# Side-chain substitutions in a minibinder against a DUF1059 protein

The target was a DUF1059 domain-containing protein, and the sequence used may represent a single domain of it.

Target sequence: MKYVVVNIGCIECGVSSDIVGCFETKEEAESTSQKLNENKDARWRNGGQNSYETFELKNEINPEYKAFL

The site combined strand residues, including Ile8, Ile19, Cys22 and Phe55, with loops carrying Cys10, Ile11, Glu12, Gln49 and Leu57. The binder was a 77-residue, three-helix miniprotein that met this surface mainly through helices 2 and 3.

Starting binder: SLSGLSEEERFARIKSLVEEQKKRIKKFRELMKSSESKEEVRKVYRESRKRFIEGLVDNGATIDEIKLALEYIRELQ

All structures and binding outcomes here were computed, and none was measured experimentally. Each trial made one substitution in the template, the best design up to that point, and was judged against it.

## Trial 1: Ile63 to Val

Binder Ile63, in helix 3, rested against target Val4, Cys22 and Leu57. With valine there, computed binding went up, and the variant became the template. Val63 kept the contacts with Cys22 and Leu57 but no longer reached Val4. Valine is branched like isoleucine but one carbon smaller, so it may have fitted this patch with less crowding.

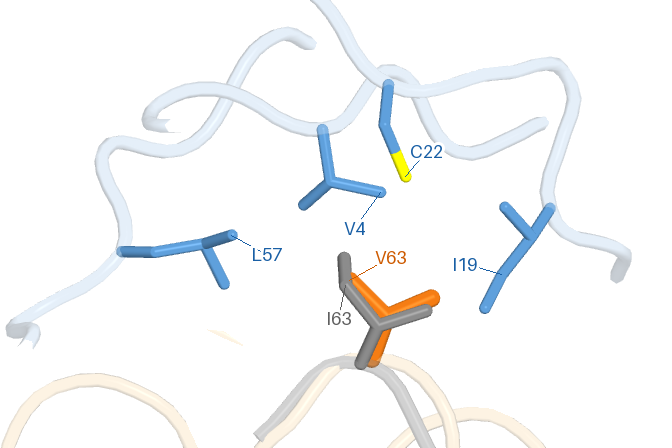
Ile63 to Val beside target Val4, Ile19, Cys22 and Leu57, with the old side chain gray, the new one orange and target residues blue. Here and below, any dashes link polar atoms that lie close in one sampled model; the description keeps to bonds found in a majority of the models.

## Trial 2: Leu70 to Trp

Further along helix 3, binder Leu70 lay on target Ser17 and Asp18. Tryptophan brought a predicted loss and was not kept. It added contacts with target Val6 and Ile19, but elsewhere binder Met32 left target Ile11 and Glu12, and binder Tyr45 left Cys10. The bulky ring probably shifted the binder, disturbing its fit against that loop.

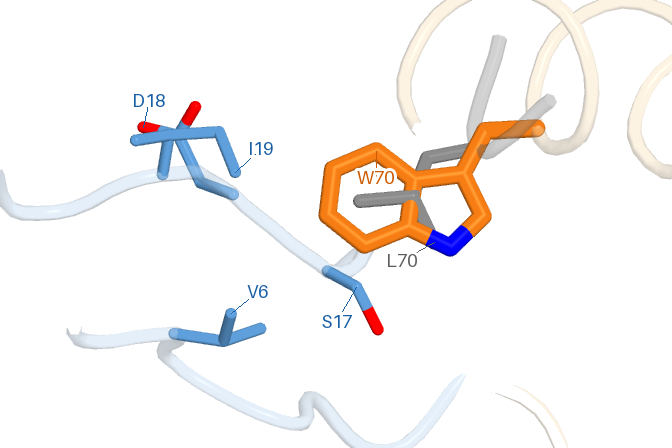
Leu70 to Trp, with target Val6, Ser17, Asp18 and Ile19.

## Trial 3: Gly4 to Asn

Binder Gly4, near the start of helix 1, had no lasting contact with the target. Asparagine left computed binding about level, so the template stayed. Asn4 did not engage the target either, which likely explains the indifference.

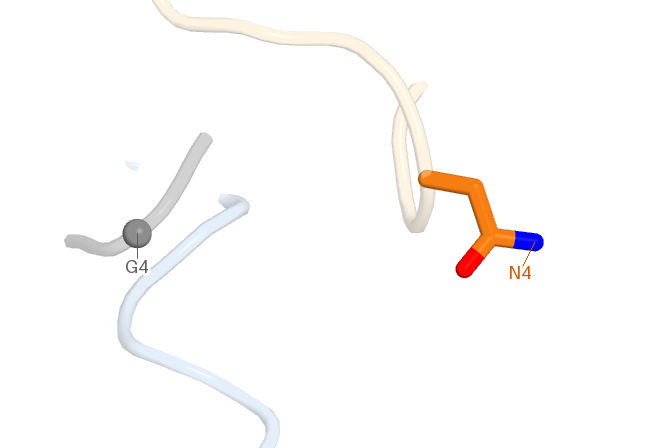
Gly4 to Asn, with the old binder laid onto the new pose and no target residue near enough to draw.

## Trial 4: Val63 to Thr

Binder Val63 touched target Cys22 and Leu57. Threonine, which has a hydroxyl in place of one methyl group, produced no clear predicted change, and valine was retained. Thr63 contacted Cys22 and Ile19 but not Leu57, while binder Arg46 gained a hydrogen bond to target Gln49. Together with trial 1, this suggested that compact size mattered more here than a wholly nonpolar surface.

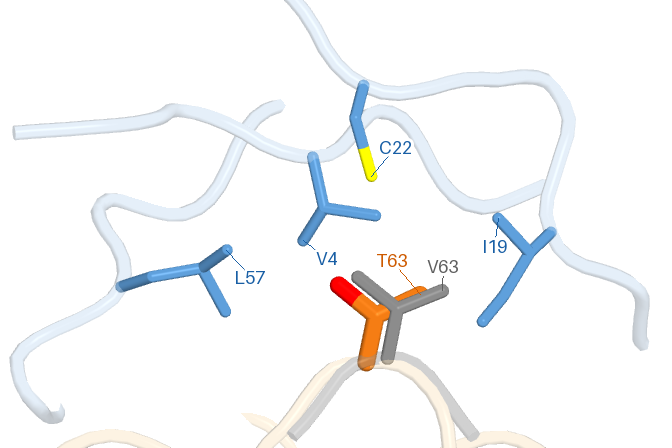
Val63 to Thr among target Val4, Ile19, Cys22 and Leu57.

## Trial 5: Gln77 to Glu

The binder's terminal residue, Gln77, only grazed target Cys10 and Ser17. Computed binding held steady with glutamate, which was not adopted. Glu77 brushed target Ser16, and binder Lys50 lost contact with target Ile8. The chain end was presumably too loosely engaged for the added charge to matter.

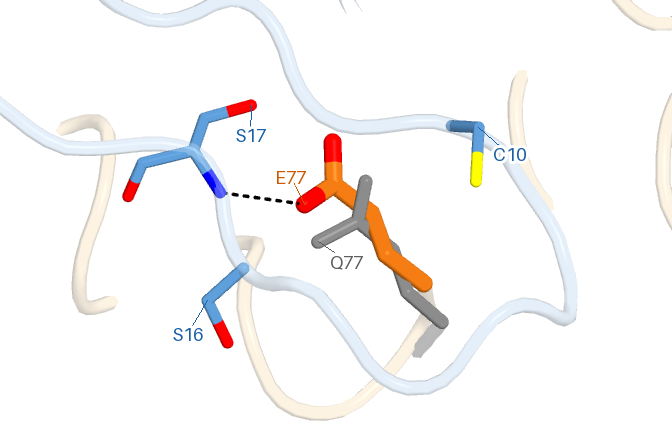
Gln77 to Glu near target Cys10, Ser16 and Ser17.

## Trial 6: Val57 to Lys

Binder Val57, late in helix 2, sat against target Leu57 and Lys58. Lysine caused a large predicted loss and was discarded. The variant could not be placed on the target with confidence, so its contacts were unknown. A long, positive side chain plausibly suited neither the nonpolar leucine nor the like charge of Lys58.

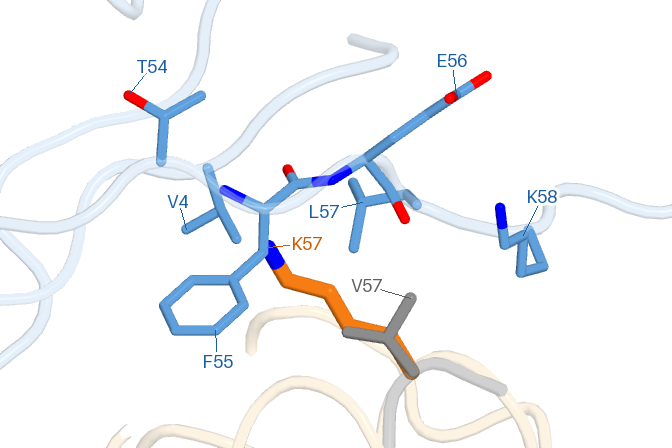
Val57 to Lys, laid onto the earlier pose, with target Val4, Phe55, Glu56, Leu57 and Lys58.

## Trial 7: Ile53 to Glu

Binder Ile53, one helical turn earlier, covered target Val6, Ile8 and Phe55. Computed binding fell sharply with glutamate, and the template was unchanged. No reliable binding arrangement emerged. These target side chains are all hydrophobic, and burying a carboxylate among them would likely strip away its water without supplying a polar partner.

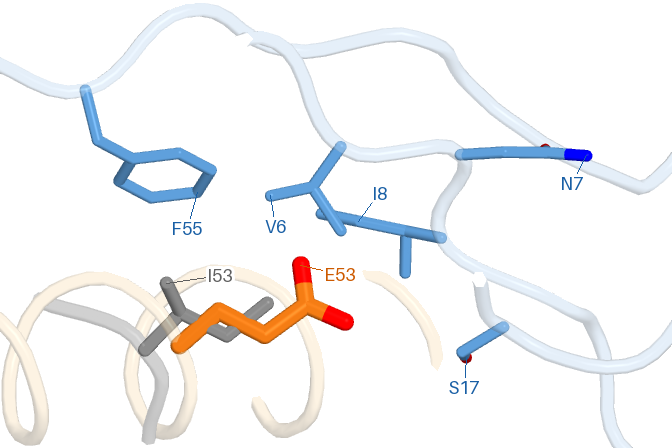
Ile53 to Glu, laid onto the earlier pose, with target Val6, Asn7, Ile8, Ser17 and Phe55.

## Trial 8: Val57 to Tyr

Tyrosine replaced binder Val57, the neighbor of target Leu57 and Lys58. The predicted loss was large, and valine stayed. Again the model found no trustworthy placement. Because tyrosine is uncharged, repulsion could not account for both results at this position. Lysine and tyrosine are both much longer than valine and end in polar groups, so limited room in a nonpolar spot was a likelier common cause.

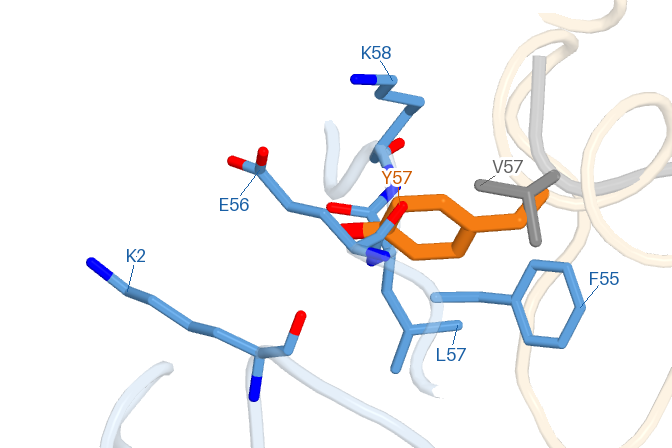
Val57 to Tyr, laid onto the earlier pose, with target Lys2, Phe55, Glu56, Leu57 and Lys58.

## Trial 9: Tyr45 to Asp

Binder Tyr45, in helix 2, leaned on target Cys10 and Ile11. Aspartate gave a large predicted gain, and this design took over as the template.

Asp45 still touched Ile11 and now formed a hydrogen bond to its backbone. Binder Arg42 gained a salt bridge with target Glu12, while binder Arg49 traded its hydrogen bond to target Ser17 for packing against Gly9 and Cys10. Binder Lys50 and Val57 lost contact with target Ile8 and Lys58, respectively. Loops often expose backbone NH groups, which a short carboxylate is well suited to accept hydrogen bonds from. That pairing, perhaps helped by removal of the ring, probably seated the loop better.

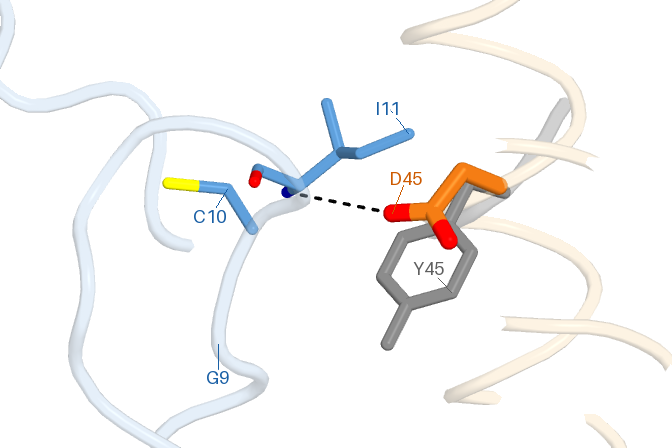
Tyr45 to Asp against target Gly9, Cys10 and Ile11.

## Trial 10: Lys15 to Ala

Binder Lys15, in helix 1, made no consistent target contact. Computed binding rose with alanine, and the substitution joined the template. Ala15 was also clear of the target. Elsewhere, binder Arg42 settled against target Cys10 and Ile11 and lost its salt bridge to Glu12, while Asp45 picked up Cys10. Alanine favors helices and may have steadied the binder, but the contacts did not show how this distant change helped.

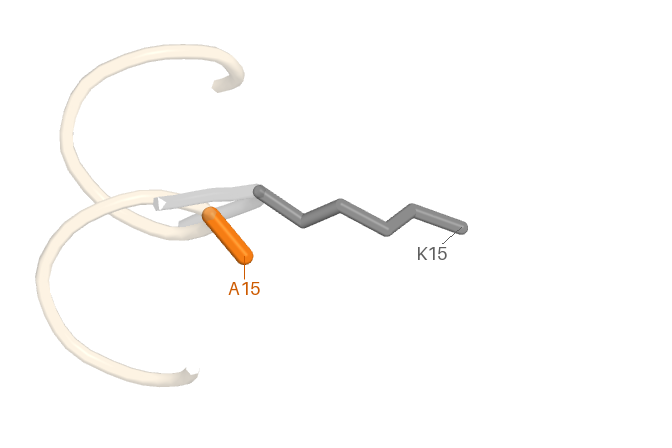
Lys15 to Ala, with no target residue near enough to draw.

## Trial 11: Gly4 to Asn

Binder Gly4, still without a target partner, was changed to asparagine in the updated template. There was neither a predicted gain nor a loss to speak of, and glycine remained. Asn4 stayed off the target, although a hydrogen bond appeared between the backbone of binder Gly60 and target Asn59. As in trial 3, the position seemed to matter little.

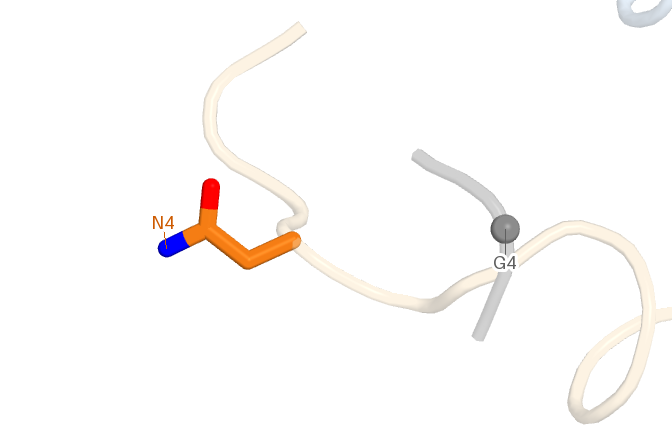
Gly4 to Asn in the updated template, with the old binder laid onto the new pose and no target residue close enough to show.

## Trial 12: Ser48 to Asn

Binder Ser48 belonged to helix 2 but had no steady target contact. With asparagine, computed binding barely moved, and the template stood. Asn48 found no partner either. Among other shifts, binder Arg42 exchanged its packing on target Cys10 and Ile11 for the Glu12 salt bridge, suggesting that these arrangements were of similar value.

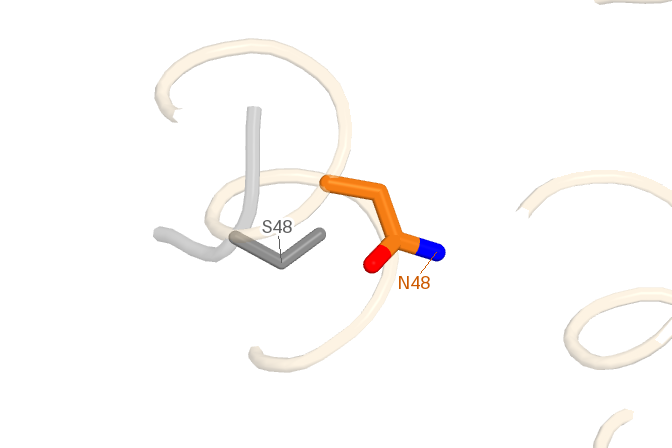
Ser48 to Asn, with no target residue in drawing range.

## Trial 13: Phe28 to Ile

In the template, binder Phe28 of helix 1 did not regularly touch the target. The isoleucine variant was predicted to bind about equally well and was not carried forward. Ile28 reached target Ile11, and binder Arg42 regained the Glu12 salt bridge, but Arg42 and Asp45 both lost packing against that loop. The new contacts may simply have offset the lost ones.

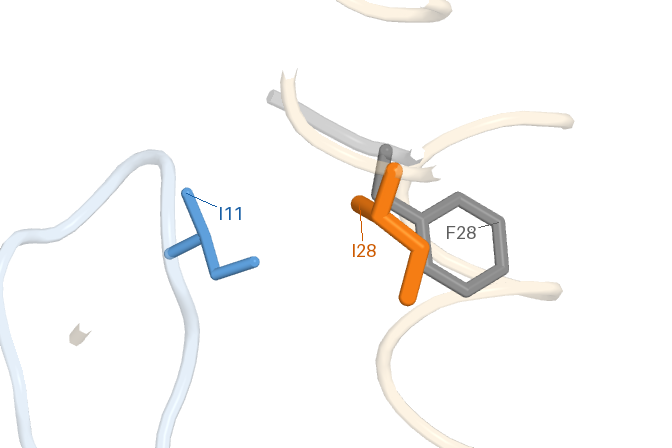
Phe28 to Ile next to target Ile11.

## Trial 14: Asp58 to Glu

Binder Asp58, at the end of helix 2, made only glancing contact with target Lys58. Lengthening it to glutamate made little difference to computed binding, so aspartate stayed. Glu58 was just as loosely engaged, and binder Val57 lost its contact with Lys58. The extra reach produced no salt bridge, perhaps because these charges at the rim remained surrounded by water.

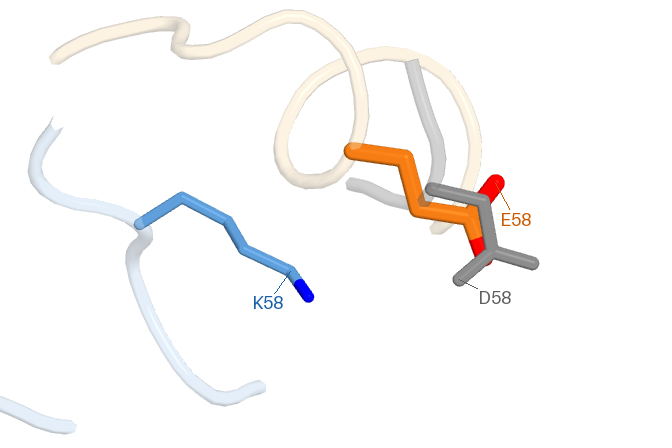
Asp58 to Glu near target Lys58.

## Trial 15: Arg49 to Gly

Binder Arg49, midway along helix 2, lay against target Cys10. Removing the side chain left computed binding roughly where it was, and the template kept arginine. Gly49 scarcely reached target Ile8. Binder Ser1 and Ser3 gained contacts with target Glu60, and binder Ile25 met target Ile11, while Met32 and Arg42 lost packing on that loop. Arginine appeared dispensable, though these shifts may have compensated for its absence.

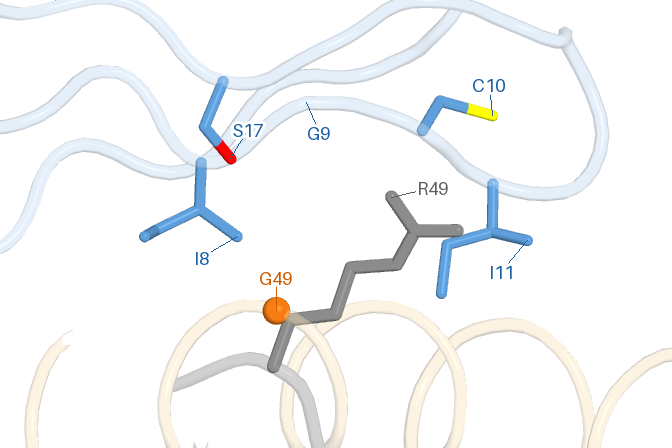
Arg49 to Gly, with target Ile8, Gly9, Cys10, Ile11 and Ser17.

## Trial 16: Arg49 to His

Histidine was placed at the same position, where binder Arg49 touched target Cys10. Computed binding dropped steeply, and the variant was set aside. His49 only skimmed target Ile8 and Ser17. Despite some new contacts, binder Arg42, Lys50 and Val57 lost their packing on target Ile11, Ile8 and Lys58, respectively. Since glycine was tolerated, losing arginine was unlikely to be the cause by itself. A rigid ring near the helix may have obstructed a space that flexible arginine could thread through and glycine left empty.

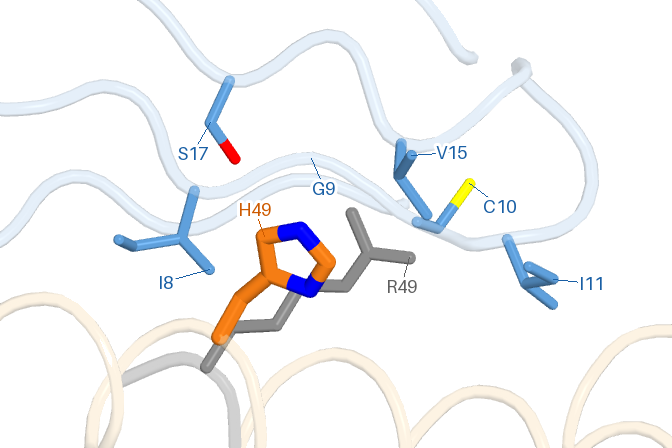
Arg49 to His, with target Ile8, Gly9, Cys10, Ile11, Val15 and Ser17.

## The best design and what the target favors

The best design came from trial 10 and combined Ile63 to Val, Tyr45 to Asp and Lys15 to Ala. Its computed binding was far above that of the starting binder, and its interface was predicted with confidence.

Final binder: SLSGLSEEERFARIASLVEEQKKRIKKFRELMKSSESKEEVRKVDRESRKRFIEGLVDNGATVDEIKLALEYIRELQ

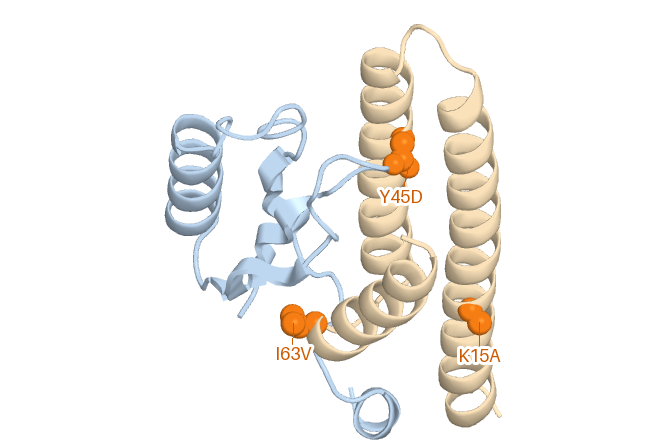
The whole final complex, with the target pale blue, the binder pale orange and the side chains that differ from the start as orange spheres.

At the target's Cys10 to Cys13 loop, the predictions favor a short hydrogen-bond acceptor at binder position 45, with aspartate meeting the Ile11 backbone. Binder Arg29, Met32 and Arg42 surrounded this loop, Arg42 bonding to the Glu12 backbone. Nearby, binder Arg46 bonded to the backbone of target Gln49, and binder Lys50 formed a salt bridge with target Glu53. These supporting residues were never substituted, so their individual importance remains untested.

Across the hydrophobic surface, the predictions favor modest aliphatic side chains on the binder: Ile53 on target Phe55, Val57 on target Leu57 and Lys58, and Val63, or a similarly compact threonine, by target Cys22. Leucine is preferred to tryptophan at binder position 70, over target Ser17 and Asp18. Away from the interface, alanine is favored over lysine at position 15, for uncertain reasons, while the substitutions tried at 4, 28, 48, 58 and 77 offered no predicted advantage.

The predictions weigh most heavily against a carboxylate at binder position 53, long or bulky side chains at 57, and histidine at 49, where arginine and glycine both served.